The binder covered a mostly helical surface of adenylate kinase from Mycoplasma mobile, where a patch of nonpolar and aromatic side chains lay among polar and charged ones. The binder itself was a 68-residue miniprotein with two helices joined by a loop. Every structure and binding effect described here was predicted by computation, and nothing was measured.

Target sequence: MIRNLIFLGAPGSGKGSTALEISTKYDIEHISTGEIFRNEIKNKTPLGLKVAEIVNDGKYVPDELTNQIVLKKLKELKQENKKFILDGYPRTLNQAMFLSSVLDEKILAVLLEVPTNLIIERLSFRRICPICKSIYHLKYNPSKKGEFCENHLENLTKIEARQDDSEESIKKRLKIYNEETKPMIDYYKKNQSLVVINSEESVKKVASLVIKKVFND

Starting binder: MKLTPKEIIQIAYEKTREEMNKFYAEMDEHLREVGAFDPSEEFFKESAEKEKGFMEKFFGIQEELKKQ

Predicted starting complex, target first:
């Protein structure tokens, strides 16, 4: 029933939140590749030291090193009999093909789709307290204190839009996402291992749809 | 020939990987030489066409090996 998954989704698609919701209910670990890299660097592992050196030189991490770091984590999870949801990997065809070549079980890619206009609304109306990082939405979850964070009773703190949440910035991020993710969608379509989920609803409803579609056997 | 499904994928990856690694290494070197920080839309289109070719090769090799 529980199986390994890949999550694909644009900024504002609810990808991370949906993965977290599933991993709190099932014995499945949400793996963020950014977290894996940070942990390898923090722990000064041989792979982490190589990554830190490359990044300090202003270079992109090559796929072969990325693949090694991910494989190390997947082997650890296999030893623990843990299933996983991959988030942020694969991002290249090399990575996708490598992953297929090292897994014993077929992996299923779950694409969380949200219309562009809804992504723009979700991100452009988002407001964040710069102090406690609480998140508000001007339409769907406004602060009860108007322009101010609800958590700072003595000193009112103005909630702020992120600099990269302007409509122009969101469209640029979506363009980059589409160019990078299209090959992944095409790969998993050709591999007959892609499931598309409408992610317009709440995180809990979307998680339930995913569970029914991919864990139902 | 008695290749397992995993062995078929492994062979297809190894045959395709060398071309992919060479392509990306050449692209990284070119971008550094010209000092480009923001790749153009035409760069993305060219990369996407090349990647489509790698994908076709990868799955094509698998289909040929399955026929054995």
């Amino acid at each position: 029933m529980i199986r390994n998954l890949i999550f694909l989704g644009a900024p504002g698609s609810g990808k991370g939140s949906t993965a977290l919701e599933i991993s709190t209910k099932y014995d499945i670990e949400h793996i963020s590749t950014g977290e894996i890299f940070r942990n390898e660097i923090k722990n000064k592992t041989p792979l982490g030291l190589k990554v830190a050196e490359i990044v300090n030189d202003g270079k992109y991490v090559p796929d072969e090193l990325t693949n090694q770091i991910v494989l190390k984590k997947l082997k650890e999870l296999k030893q623990e009999n843990k299933k996983f949801i991959l988030d942020g990997y694969p991002r290249t065809l090399n990575q996708a093909m490598f992953l297929s070549s090292v897994l014993d079980e077929k992996i299923l890619a779950v694409l969380l789709e949200v219309p562009t206009n809804l992504i723009i609304e979700r991100l452009s109306f988002r407001r964040i307290c710069p102090i406690c990082k609480s998140i508000y939405h001007l339409k769907y979850n406004p602060s009860k204190k108007g322009e101010f964070c609800e958590n700072h009773l003595e000193n009112l703190t103005k909630i702020e839009a992120r600099q990269d949440d302007s409509e122009e910035s969101i469209k640029k991020r979506l363009k980059i996402y589409n160019e990078e993710t299209k090959p992944m969608i095409d790969y998993y379509k050709k591999n007959q291992s892609l499931v598309v989920i409408n992610s317009e609803e709440s995180v809990k409803k979307v998680a339930s749809l995913v569970i029914k579609k991919v864990f139902n056997d | 020939m008695k290749l397992t499904p995993k062995e078929i994928i492994q062979i297809a990856y190894e045959k395709t990987r060398e071309e992919m690694n060479k392509f990306y290494a050449e692209m990284d070197e070119h971008l550094r030489e010209v000092g480009a920080f923001d790749p153009s839309e035409e760069f993305f289109k060219e990369s996407a066409e090349k990647e489509k070719g790698f994908m076709e090769k990868f799955f094509g090799i698998q289909e040929e090996l399955k026929k054995q």

At the start, the binder's first helix lay along target residues L93 to D104, while its second reached target E179 and the stretch from D186 to N191. Both touched target L93 and M97. Each round mutated the reference, meaning the best design so far, and was judged against it.

## Round 1: F58→Y

Binder F58, in the second helix, rested against target M97 and Y187. With tyrosine there, predicted affinity rose slightly, and the variant became the reference. The ring kept both contacts and added a hydrogen bond to Y187, a plausible source of the gain. Binder Y24 also picked up contacts with target T92, L93 and N94.

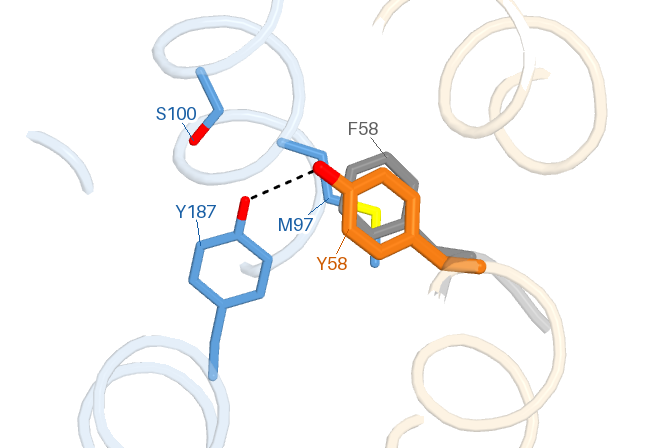
F58→Y beside target M97, S100 and Y187, with the old side chain gray, the new one orange and target residues blue. Dashes in these pictures mark polar contacts in a single prediction; the text counts only contacts that most of the models share.

## Round 2: I9→R + M27→R + E51→Q + Y58→F

In the binder's first helix, I9 touched target S100 and S101, and M27 had no stable partner. In the second, E51 lay against target P183, and Y58 held its hydrogen bond to target Y187. Predicted binding was improved, and all four mutations were carried forward.

R9 hydrogen-bonded to the side chain of target S100 and the backbone of S100, L103 and D104. R27 grazed target T92, Q51 met L93 and P183, and the restored F58 kept its packing without the hydrogen bond. Arginine's long reach and several donors suit exposed backbone carbonyls, making R9 a likely contributor, although no mutation was isolated.

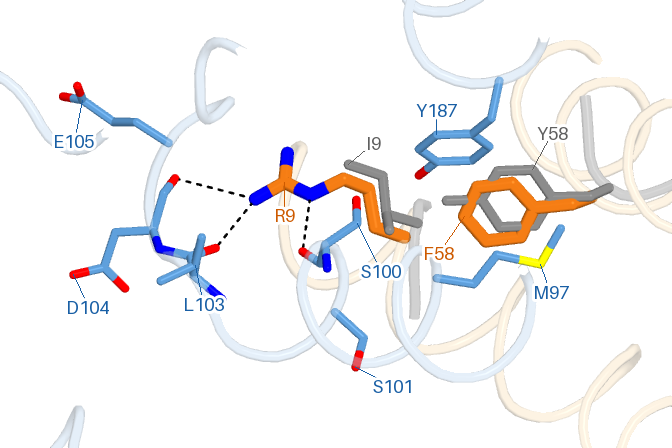
I9→R and Y58→F with target M97, S100, L103, D104 and Y187.

## Round 3: L31→A

Binder L31, late in the first helix, only brushed target Y60. Shortening it to alanine left predicted binding essentially unchanged, so the reference stayed. A31 made similarly faint contact, suggesting that the leucine's extra carbons had contributed little.

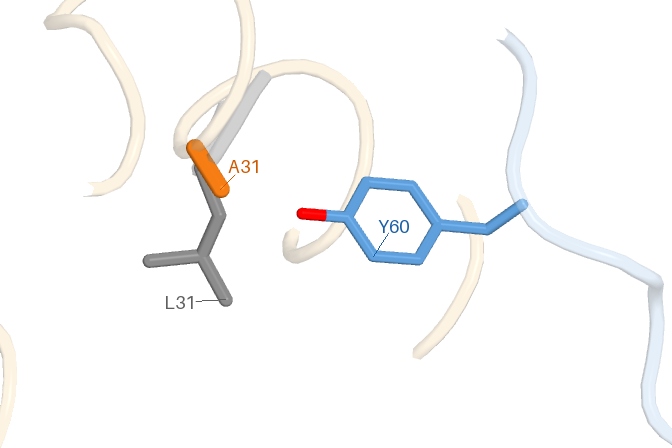
L31→A next to target Y60.

## Round 4: F59→H

Binder F59, in the second helix, sat against target Y187, K190 and N191. Computed binding went down with histidine, which was not kept. H59 still touched Y187 and K190, and it hydrogen-bonded to N191. That bond apparently could not make up for a smaller, more polar ring against the tyrosine and the lysine's hydrocarbon stem.

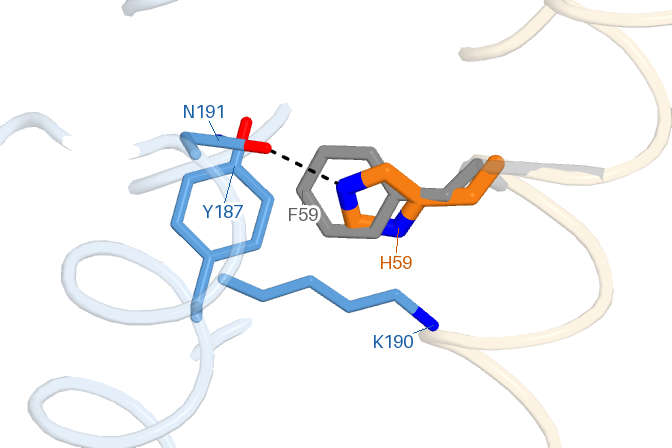
F59→H among target Y187, K190 and N191.

## Round 5: R9→Y

Tyrosine replaced binder R9, which had hydrogen-bonded to target S100 and the loop backbone at L103 and D104. Predicted affinity held about level, and the reference retained arginine. Y9 lay against target S100, S101 and N191 and formed a hydrogen bond to N191. A different large side chain with a polar tip thus seemed able to compensate through different partners.

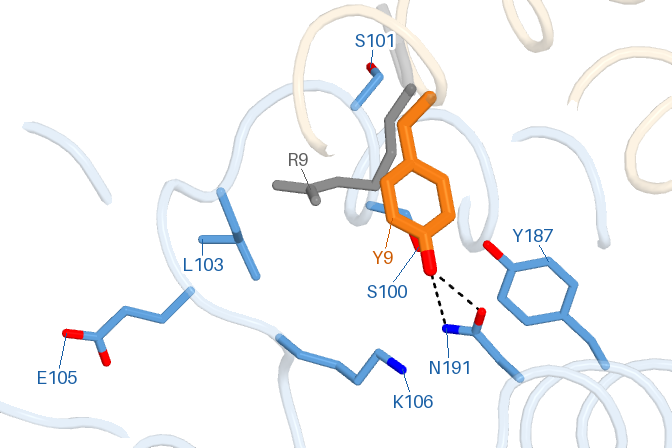
R9→Y near target S100, S101, L103 and N191.

## Round 6: Q10→S

Binder Q10, in the first helix, leaned on target S101 and hydrogen-bonded to its backbone. Predicted affinity fell slightly with serine, and the mutation was dropped. S10 hardly reached S101. Serine can also form hydrogen bonds, but it was probably too short to span this gap.

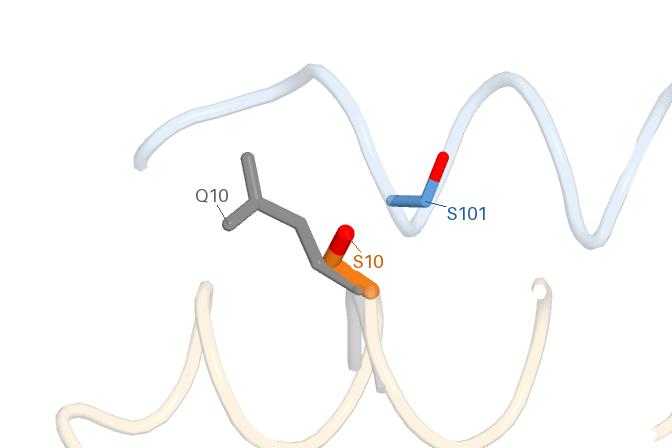
Q10→S opposite target S101.

## Round 7: R9→I + Y13→F + F44→D + Q51→E

Binder R9 held the target backbone around L103, while Y13, a turn along the helix, covered target M97, F98 and S101 and hydrogen-bonded to N94. In the second helix, F44 touched target E179, and Q51 touched L93 and P183. Together the mutations slightly reduced predicted binding, and none was kept.

I9 and F13 packed against the target without their predecessors' hydrogen bonds, and E51 kept the same neighbors. D44 formed a salt bridge with target K175 but sat near the like charge of E179. The bridge may have partly offset the losses, though the individual effects could not be separated.

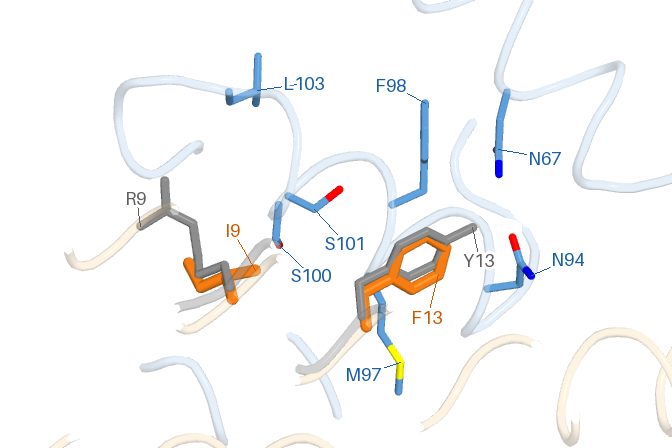
Y13→F and R9→I with target N94, M97, F98, S100 and S101.

## Round 8: R9→L + Y13→F + K57→R + F59→M

Binder R9 and Y13 supplied hydrogen bonds along the target's N94 to D104 stretch, and F59 met target Y187, K190 and N191. Binder K57, in the second helix, had no lasting contact. Computed binding went down sharply, leaving the reference in place.

The variant could not be placed reliably on the target, so its contacts were unknown. Weakening the hold of both helices at once was one possible cause.

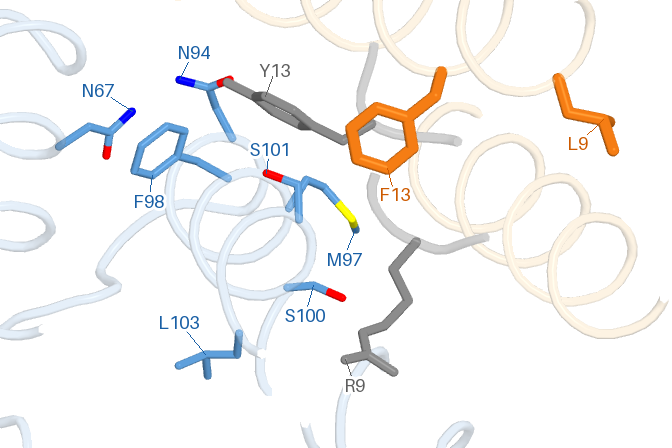
Y13→F and R9→L shown with target N94, M97, S100 and L103.

## Round 9: F59→M

This time methionine alone replaced the binder ring that rested on target Y187, K190 and N191. Predicted affinity fell, though less than in round 8, and F59 stayed. M59 reached Y187 and K190 but not N191, and binder Y13 lost its hydrogen bond to target N94. Nonpolar character alone seemed insufficient here, perhaps because a flexible chain cannot match a broad, flat ring.

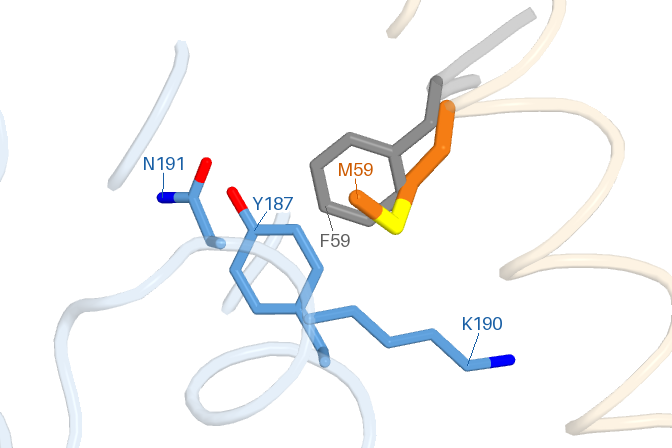
F59→M beside target Y187, K190 and N191.

## Round 10: F59→K

The same binder phenylalanine, facing target Y187, K190 and N191, became lysine. Predicted binding was reduced, and the variant was set aside. K59 made no persistent contact with the target. Lysine lacked the ring, and its charge would presumably be unwelcome beside target K190.

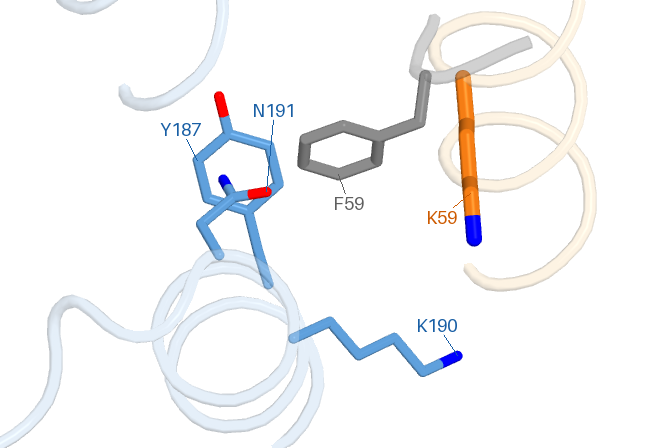
F59→K with target Y187, K190 and N191.

## Round 11: T16→L

Binder T16, midway along the first helix, made only glancing contact with target M97 in the reference. Computed binding went up slightly with leucine, and this design became the new reference.

L16 touched M97 just as lightly, and some contacts elsewhere disappeared, including that of binder M20 with target L93. The contacts therefore did not explain the gain. Leucine's greater tendency to form a helix may have helped.

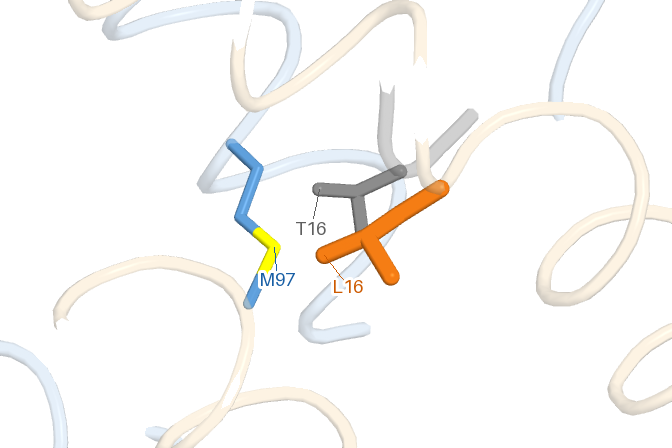
T16→L next to target M97.

## Round 12: R9→L + Q10→L + F44→K + M55→L

Binder R9 hydrogen-bonded to target S100 and L103, and Q10 to S101. On the second helix, F44 lay against target K175 and E179, and M55 against D186 and Y187. Predicted affinity fell steeply, and all four mutations were discarded.

No dependable bound structure emerged. Leucine side chains could not have supplied the hydrogen bonds at positions 9 and 10, but the two mutations in the second helix may also have mattered.

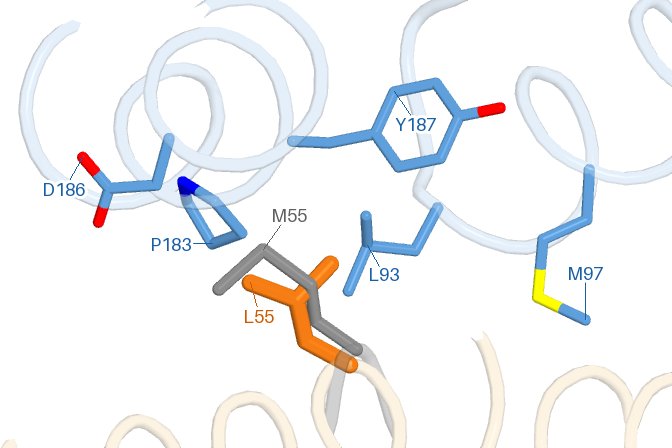
M55→L with target L93, M97, P183, D186 and Y187.

## Round 13: R9→G

Glycine removed the side chain through which binder R9 bonded to target S100 and L103. Computed binding went down, so arginine remained. G9 merely skimmed target S101, and binder Y13 lost its contact with that residue. Unlike tyrosine, glycine offered nothing in exchange for the lost bonds, and it may also have loosened the helix.

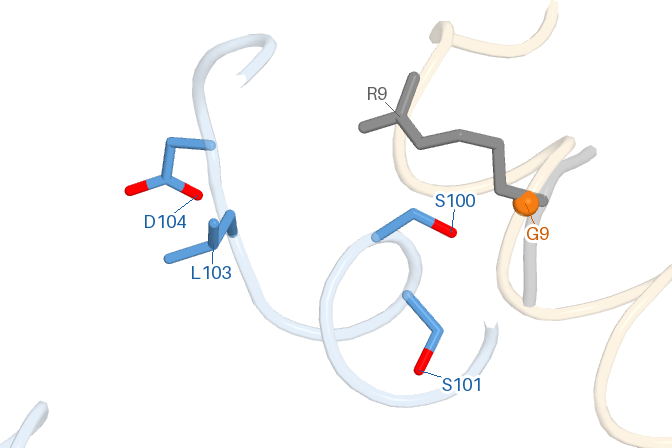
R9→G near target S100, S101, L103 and D104.

## Round 14: R9→V + L16→F + M20→N + P39→Y

Binder R9 engaged target S100 and L103, and M20 rested on N94 and M97. Binder L16 and the loop residue P39 lightly touched target M97 and K172, respectively. Predicted binding was greatly reduced, and the reference stood.

The modelled complex was too uncertain to show new contacts. Losing arginine's hydrogen bonds and placing a polar asparagine by target M97 were plausible costs, but neither could be singled out.

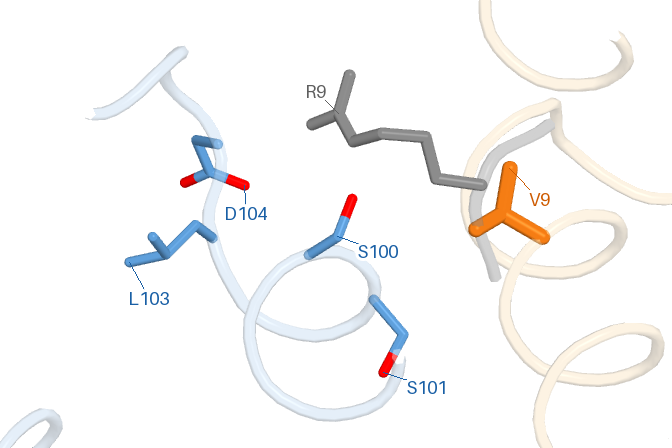
R9→V shown with target S100, S101, L103 and D104.

## What the predictions favored

The best design was the reference from round 11, carrying I9→R + T16→L + M27→R + E51→Q. Its predicted affinity was far above that of the start, and its interface was modelled with confidence.

Final binder: MKLTPKEIRQIAYEKLREEMNKFYAERDEHLREVGAFDPSEEFFKESAEKQKGFMEKFFGIQEELKKQ

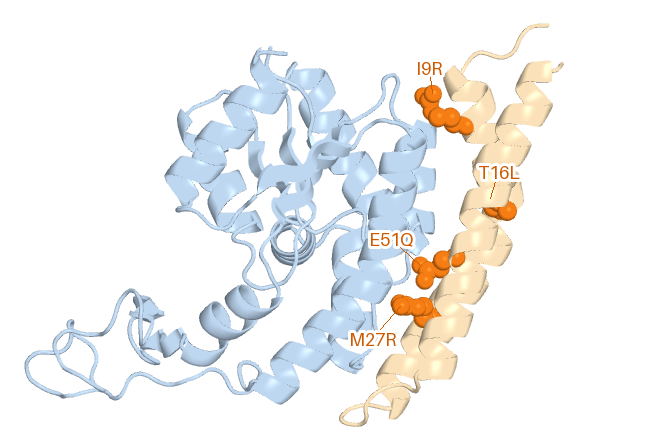
The final complex, with the target pale blue, the binder pale orange and side chains that differ from the start as orange spheres.

On the binder's first helix, the predictions favored a long, hydrogen-bonding side chain at position 9, either arginine or tyrosine, and slightly preferred glutamine to serine at 10 and leucine to threonine at 16. Binder Y13 and M20 covered the area around target M97, while position 31 tolerated alanine.

On the second helix, M55, F58 and F59 gathered around target Y187. Position 58 accepted phenylalanine or tyrosine, whereas 59 favored phenylalanine over every replacement tried. Around this core, binder K6, R17, R27 and E41 formed salt bridges with target D104, E64, E180 and K175, respectively, though none was tested alone.

The predictions argued against glycine at binder position 9, against histidine, methionine or lysine at 59, and against giving up the hydrogen bonds at 9 while also changing other interface residues.